The nanobody in this example covers a helical surface on a periplasmic heavy metal sensor from Salinimicrobium catena. Glutamate, lysine and arginine side chains lie among nonpolar ones there, offering both charge pairing and hydrophobic packing. Every structure and every verdict on binding below is computed, and none has been tested at the bench.

Target sequence: MKPTKKLKLIFFTLFTLFTGSMAFSQAVGQPEPTRDLEMQVGREVARWEDELSLRAKQAALMERKYIEFALKREEVLKTDIPQETKIKQLVALKLQETRDMRDILTGPQYERYLELLEAEADE

Starting nanobody: QVQLQESGGGLVQAGGSLRLSCAASEHTDRFLAMGWFRQAPGKEREFVAAISWKGGSTYYADSVKGRFTISRDNAKRTQYLQMSSLKPEDTAVYYCAAILLRENRGLGDVVIYWGQGTQVTVSS

Backbone model:
């Protein structure tokens, strides 16, 4: 099925682009998330917790990653750059966020996560 | 679930032309853009072209600018990639993509629908 194969191939692309940005963002003081952002991430993770039967530690780790990427996406969206560049950067961030869940989820949970991500576009 | 179905791939001689089509199972106001990516064996998937949902602005990778044209037909829920002056370097699996900004959850997130891919092979 195409989702697993496509996602594996895309992971290599993101790894190259990601290296410099991640180290800088984590080390220097990514801005504090707003209360609204934390609440929105919490709701998103609660849905994943229900869908994937996450343990509490997994949910906490996923929440931290989702906050990190939400802040990165906000920065891209507010930057005055061409829409093509914005689309490319948002796609790259989504793919990296998805890859990072592999370090948090079990193999079966991750396969289900990938299936549900593709289905989410129906909401 | 939005499903994307590509067609129009195949074998073509260098200098030739090919038109890829991508039909969507439904429309949604949440589309930010539709577009095409491609992946050659052993290489990273790369952006080819996109058409924004609002306003119909088109965007192209430098490697295809002037040779490829993206368009859409809303009545048929179909986008097209017209490829001209094809080179062996254009050989790849071409993937249709629909890119949505997910505003309902307030995370600035995108959701990407992918097609299954269609092979384009350009012989010298």
């Amino acid at each position: 099925m195409k989702p697993t194969k496509k996602l594996k191939l895309i992971f290599f692309t993101l790894f190259t682009l990601f290296t410099g940005s991640m180290a800088f963002s984590q080390a220097v003081g990514q801005p504090e998330p707003t209360r609204d952002l934390e609440m929105q991430v919490g709701r998103e993770v609660a849905r994943w917790e229900d869908e994937l039967s996450l343990r509490a530690k997994q949910a906490a780790l996923m929440e931290r990653k989702y906050i990190e990427f939400a802040l990165k996406r906000e920065e891209v969206l507010k930057t005055d750059i061409p829409q093509e560049t914005k689309i490319k950067q948002l796609v790259a961030l989504k793919l990296q966020e998805t890859r990072d869940m592999r370090d948090i989820l079990t193999g079966p949970q991750y396969e289900r996560y990938l299936e549900l991500l593709e289905a989410e576009a129906d909401e | 679930q939005v499903q994307l179905q590509e067609s129009g791939g195949g074998l073509v001689q260098a200098g030739g032309s090919l038109r890829l089509s991508c039909a969507a199972s439904e429309h949604t106001d949440r589309f930010l853009a539709m577009g095409w990516f491609r992946q050659a064996p052993g290489k990273e998937r790369e952006f080819v072209a996109a058409i924004s949902w609002k306003g119909g602005s088109t965007y192209y990778a430098d490697s295809v600018k002037g040779r490829f044209t993206i368009s859409r037909d809303n009545a048929k829920r179909t986008q097209y990639l017209q490829m001209s002056s094809l080179k062996p370097e254009d050989t790849a699996v071409y993937y249709c993509a629909a890119i949505l900004l997910r505003e309902n959850r307030g995370l600035g997130d995108v959701v990407i629908y992918w097609g299954q891919g269609t092979q384009v092979t350009v012989s010298s």

Residues are numbered sequentially along each chain, without an antibody numbering scheme. The starting nanobody binds mainly through its third binding loop, CDR3, which in the model reaches target E44, R73, K94 and E120. CDR1 meets target I87, and CDR2 meets target E84. All mutations are in the nanobody, and each mutant is built on and compared with the reference, the best design up to that point.

## Mutant 1: R30L/R105S

R30L/R105S leaves predicted binding about the same. In CDR1, R30 hydrogen-bonds to the backbone of target A121, whereas leucine finds no lasting partner. In CDR3, serine gives up the salt bridges of R105 to target E44, E120 and E123 and only grazes target Q40. The pose shifts too. Relief of the repulsion between R105 and target R47 may offset some of these losses. The reference stays.

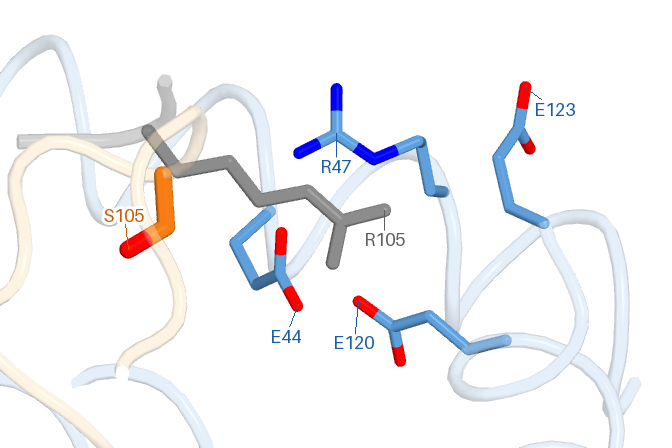
R105S beside target E44, R47, E120 and E123, with the old side chain in gray, the new one in orange and target residues in blue. Only one of the repeated predictions is pictured each time, with dashes for its possible hydrogen bonds; the text follows the consensus of the predictions, so the two can differ.

## Mutant 2: G108D

G108D makes no appreciable predicted difference. The aspartate keeps this CDR3 position's backbone hydrogen bond to target R73 and adds contact with target L77. However, the pose moves, and nanobody L107 and Y113 lose hydrogen bonds to target R73 and D122, respectively. The mutation is set aside.

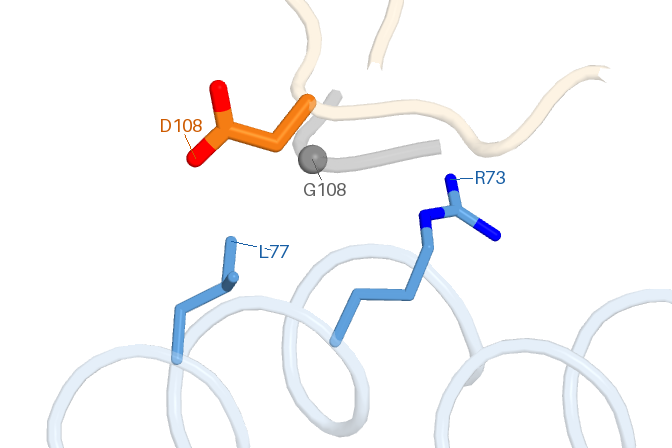
G108D with target R73 and L77.

## Mutant 3: D109Y

The result of D109Y is a predicted loss. In the reference, D109 of CDR3 forms salt bridges with target R73 and K94, despite the nearby negative charge of target E97. Tyrosine is bulkier and neutral, so it cannot reproduce that pairing. The mutant has no reliable pose from which to read new contacts, and D109 remains.

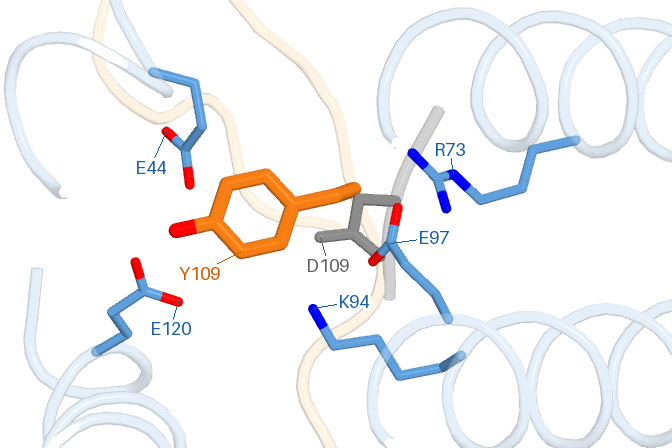
D109Y laid onto the earlier design's pose, near target R73, K94 and E97.

## Mutant 4: G108L

G108L gives a predicted gain. The backbone hydrogen bond to target R73 survives, but the pose shifts and nanobody R105, L107 and Y113 each lose a polar contact. The contacts therefore do not explain the improvement. Replacing glycine can restrict a loop, although aspartate brought no benefit here, so that alone seems insufficient. This mutant becomes the reference.

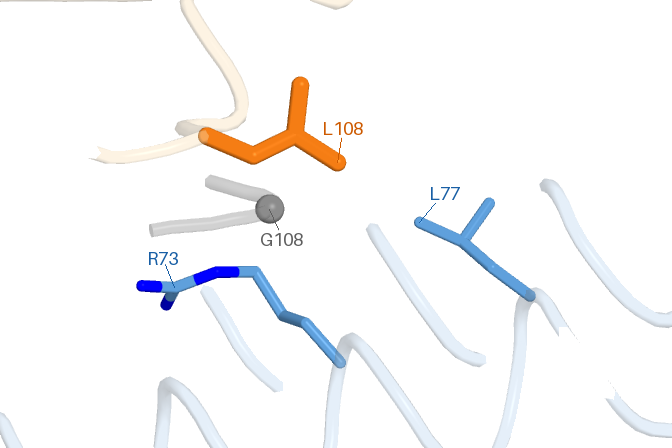
G108L with target R73 and L77.

## Mutant 5: Y59A

A large predicted gain follows from Y59A. Alanine at this CDR2 position still rests against target E84, and the neighboring framework residue Y60 acquires a backbone hydrogen bond to target K88. Removing the aromatic ring plausibly lets this edge of the nanobody settle closer to the helix. Y59A is carried forward.

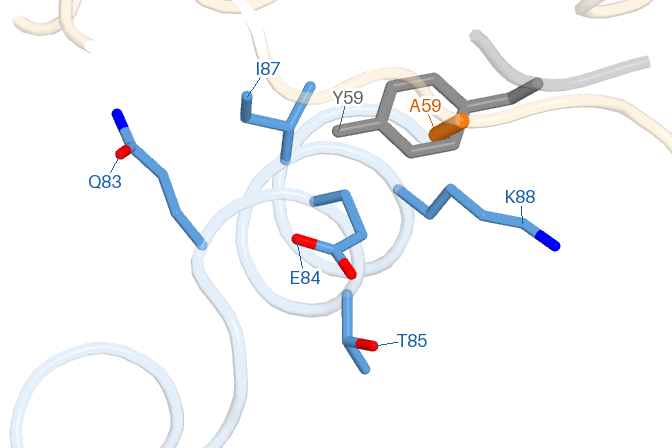
Y59A among target Q83, E84, I87 and K88.

## Mutant 6: V110P

V110P causes a large predicted loss. V110, in CDR3, lies against target L90 and K94 and makes a backbone hydrogen bond to K94. Proline keeps the packing and adds target R73, while nanobody I112 reaches target L95. Yet the hydrogen bond disappears, as does the one from nanobody Y60 to target K88. Proline lacks an amide hydrogen and constrains the backbone, which probably outweighs the extra packing. Valine stays.

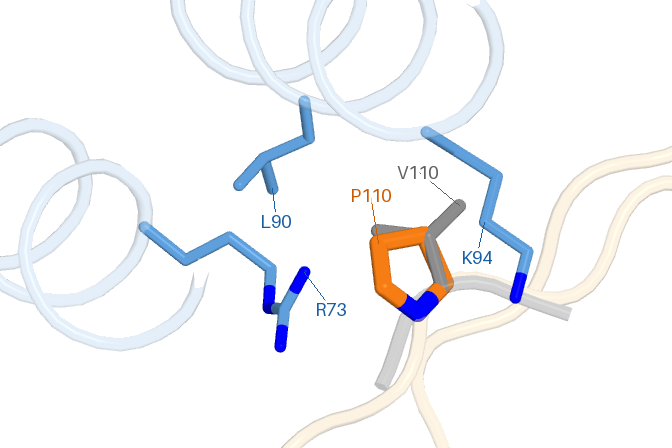
V110P with target R73, L90 and K94.

## Mutant 7: S57T

With S57T, the prediction is essentially unchanged. Serine and threonine both lie against target E84 from CDR2. The added methyl group appears to fit without contributing anything, and the reference keeps serine.

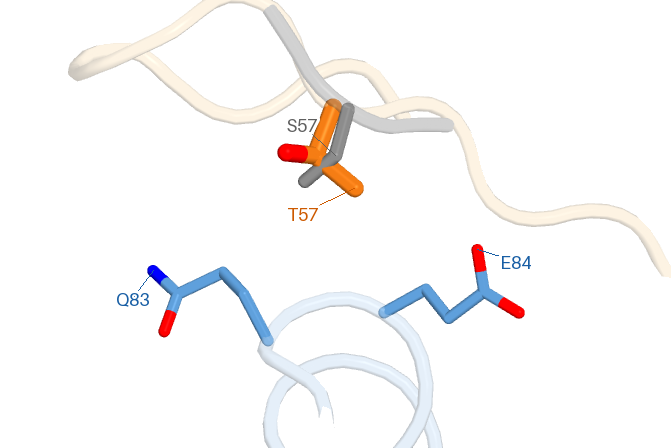
S57T beside target Q83 and E84.

## Mutant 8: A33M/I112W

Together, A33M/I112W produce a large predicted loss. In the reference, A33 of CDR1 contacts target I87, and I112 of CDR3 lightly brushes target K94 and A121. In the shifted pose, the larger side chains instead meet target F18 and L14, in the hydrophobic N-terminal stretch. Framework F37 leaves target V91 and L95, and framework E44 leaves target R99. Either mutation could be disrupting the original fit, and neither is kept.

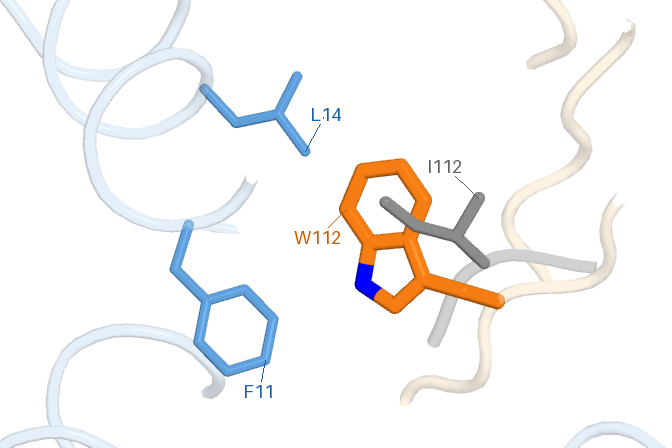
I112W near target F11 and L14, with the old binder laid onto the new pose.

## Mutant 9: D109E/V111L

D109E/V111L also incurs a large predicted loss. Glutamate preserves the charge of D109 but loses its salt bridge to target K94, ending up near the acidic target residues E44 and E120. Leucine, also in CDR3, barely reaches target A121, against which V111 packs. The position of the charge appears to matter as well as its sign, though V111L may share the blame. Both are discarded.

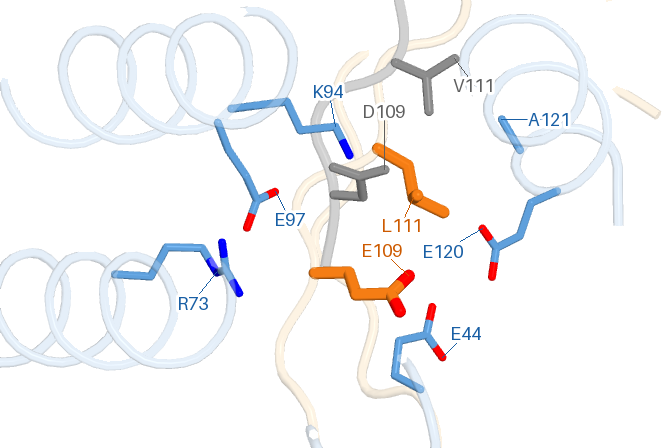
D109E/V111L with target E44, K94, E97, E120 and A121.

## Mutant 10: K54R/L108M

Predicted binding holds level with K54R/L108M. Lysine and arginine at CDR2 position 54 both just skim target Q83. Methionine retains the backbone hydrogen bond to target R73 but drops the contact with target L77 that L108 makes in the current reference. Nanobody N104 gains a hydrogen bond to target E120, possibly compensating. The reference is unchanged.

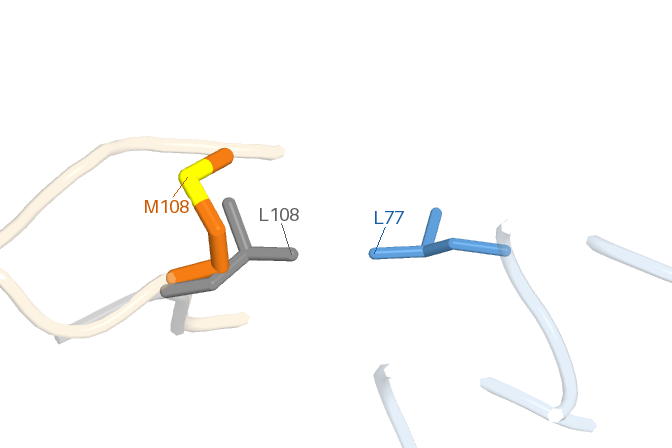
L108M beside target L77.

## Mutant 11: S52D/L100E

S52D/L100E yields a predicted gain. In CDR2, S52 contacts target Q83, and aspartate extends that contact to target I87. CDR3 position 100 has no persistent target partner before or after. Nanobody R102 gains packing and a hydrogen bond at target A121, and I112 settles on target K94, although framework E44 leaves target R99. D52 offers the more direct explanation, but E100 could act through loop shape or charge. Both enter the reference.

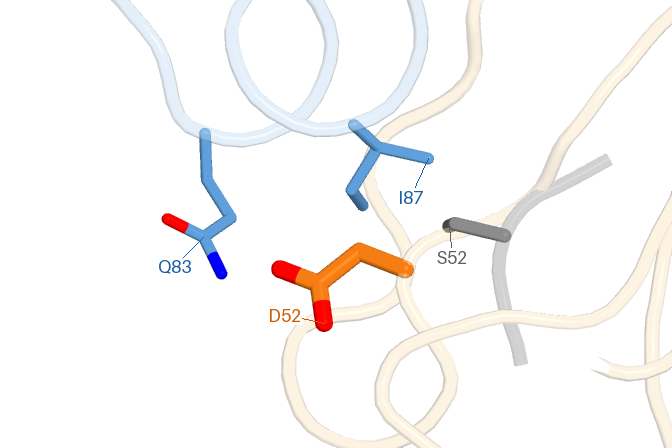
S52D with target Q83 and I87.

## Mutant 12: S57Y/R105W

For S57Y/R105W, the outcome is a large predicted loss. Tyrosine still touches target E84 but lacks the hydrogen bond that S57 now makes to it. Tryptophan forfeits the salt bridges of R105 to target E44 and E120, only brushing target Q40 and R43, and nanobody R102 loses its hold on target A121. Because those bridges were given up without net cost in R30L/R105S, aromatic bulk or the changed context may matter more than charge alone. Neither mutation is retained.

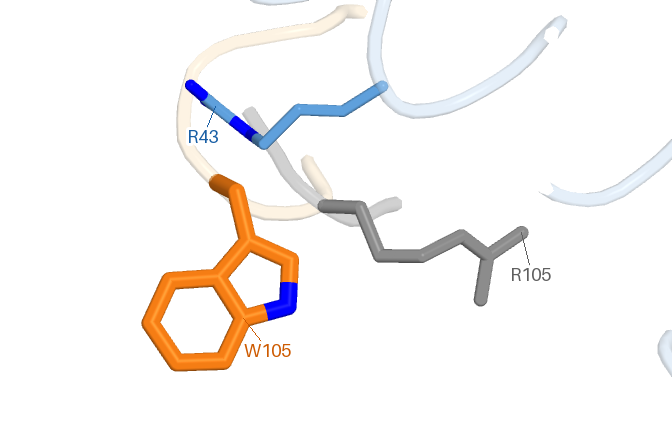
R105W near target R43, with the old binder laid onto the new pose.

## Mutant 13: D52W

D52W leads to a large predicted loss. Tryptophan contacts target Q83 and I87, just as aspartate does, but the surroundings suffer. Nanobody L32 comes off target I87, F37 comes off target L95, and S57 loses its hydrogen bond to target E84. The indole ring probably props the surfaces apart where serine and aspartate both fit. D52 stays.

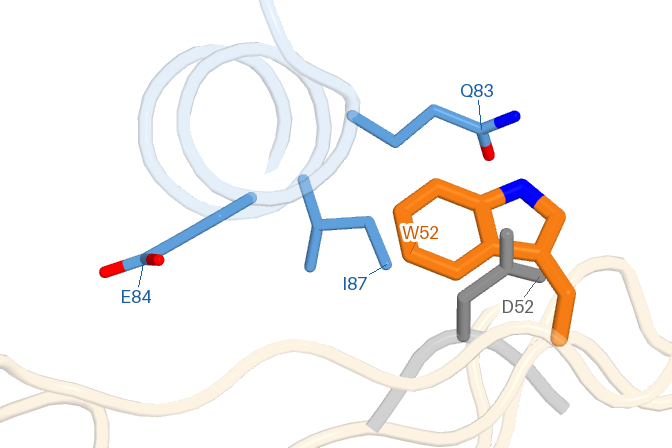
D52W with target Q83, E84 and I87.

## Mutant 14: D29S/N104L

D29S/N104L brings a predicted gain. CDR1 position 29 makes no sustained target contact in either form. In CDR3, N104 scarcely reaches target E120, whereas leucine packs against E120 and A121, taking up a patch where nanobody R102 and V111 lose contacts. Nanobody E44, A59 and R105 also gain packing on target R99, K88 and E44, respectively. Better nonpolar coverage is a reasonable explanation, although D29S may contribute indirectly. The pair becomes part of the reference.

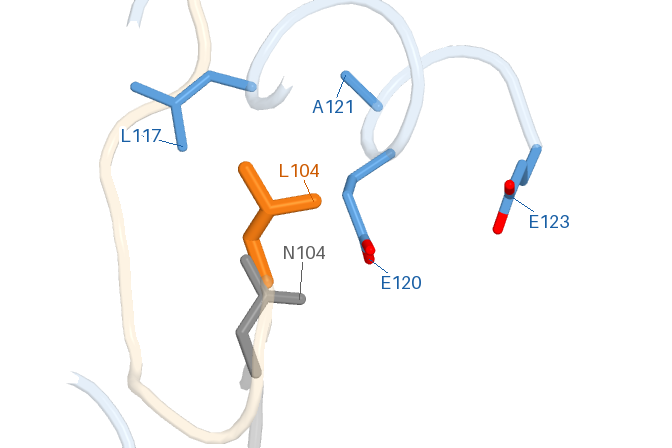
N104L with target L117, E120, A121 and E123.

## Mutant 15: A33L

A33L results in a large predicted loss. Leucine touches target I87 as alanine does, but nanobody D52 is separated from target Q83 and I87, and S57 no longer hydrogen-bonds to target E84. New contacts from nanobody R102 and Y113 to target A121 do not make up for this. The larger residue seems to push CDR2 away, consistent with the poor showing of the mutant carrying methionine here. Alanine remains.

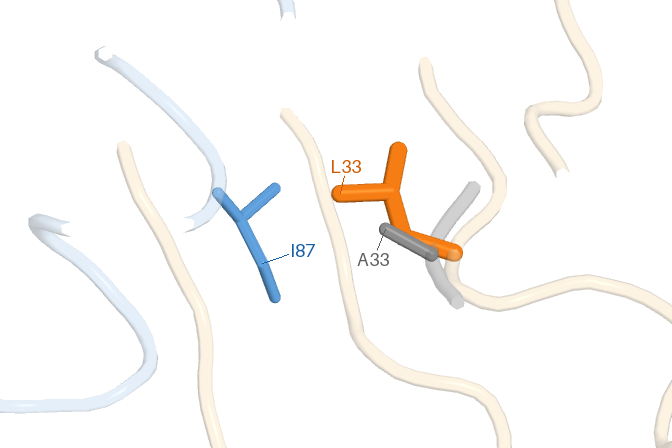
A33L beside target I87.

## Mutant 16: R102Y/V110N

The double mutation R102Y/V110N gives a large predicted loss. In the reference, R102 hydrogen-bonds to the backbone of target A121, and V110 holds target L90 and K94. Tyrosine removes a flexible, charged donor, and asparagine puts a polar amide at a largely nonpolar contact. The mutant's pose is too uncertain to show which matters, and both are rejected.

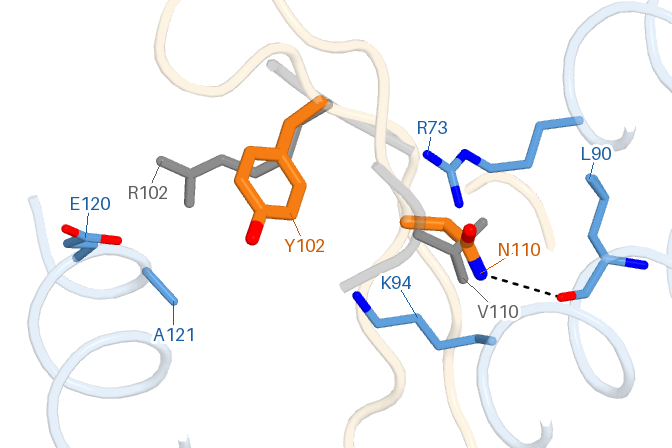
R102Y/V110N with target L90, K94, E120 and A121.

## Mutant 17: G106T/L107K

G106T/L107K shows a large predicted loss. In CDR3, threonine turns the glancing contact of G106 with target Q40 into packing. However, L107 covers target Q40, V41, E44 and Y66, while lysine keeps only Y66 and brings a positive charge near target R73. Nanobody A59 and L104 also lose contacts. Poorer packing and repulsion are likely causes, though replacing glycine could strain the loop. The reference stands.

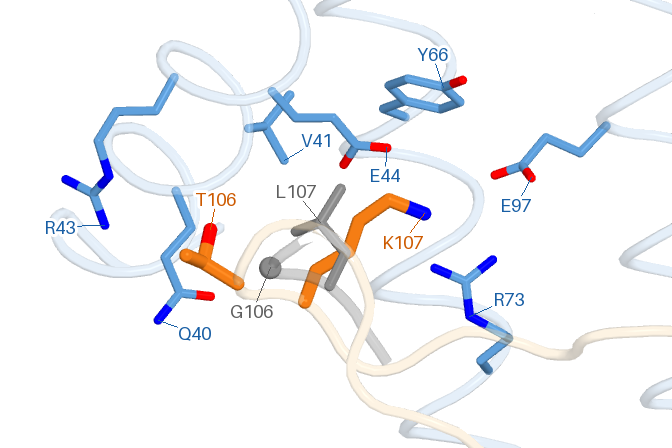
G106T/L107K with target Q40, V41, E44, Y66 and R73.

## What the target asks of a binder

The best design carries D29S/S52D/Y59A/L100E/N104L/G108L. It has a confidently modelled interface and a large predicted gain over the starting nanobody.

Final nanobody: QVQLQESGGGLVQAGGSLRLSCAASEHTSRFLAMGWFRQAPGKEREFVAAIDWKGGSTAYADSVKGRFTISRDNAKRTQYLQMSSLKPEDTAVYYCAAIELRELRGLLDVVIYWGQGTQVTVSS

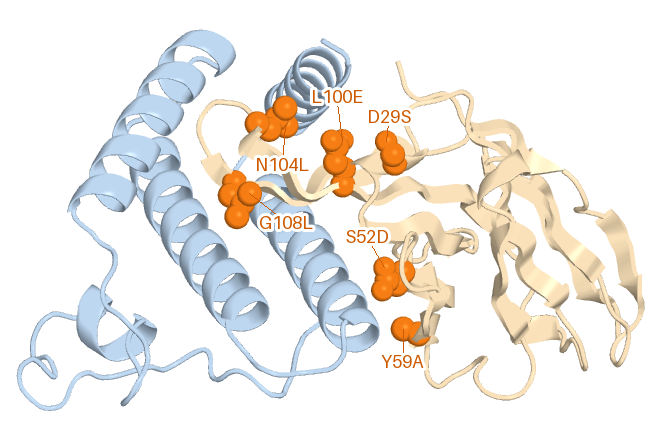
The final complex, with the target in pale blue, the binder in pale orange and side chains that differ from the start as orange spheres.

The predictions favor a CDR3 that combines aliphatic packing with a well-placed charge. Nanobody L107 covers the patch around target V41 and Y66, V110 meets target L90 and K94, and L104 lies on target E120 and A121. Leucine is also favored at position 108, whose backbone bonds to target R73. Aspartate at 109 pairs with target K94. Nanobody R105 bridges to target E44, E51 and E120, although its necessity is not established.

Along the target helix running from Q83 to K88, the predictions favor small side chains: alanine at nanobody positions 33 and 59, aspartate at 52, and serine or threonine at 57. These appear to allow a close approach, with framework F37 resting on target V91 and L95 and the backbone of Y60 bonding to target K88.

They disfavor bulk at nanobody positions 33, 52 and 59, tyrosine at 109 and proline at 110. On the weaker evidence of double mutants, they also argue against glutamate at 109, lysine at 107 and tryptophan at 105 or 112. On this surface, a larger side chain is expected to help only where it leaves the neighboring contacts room to form.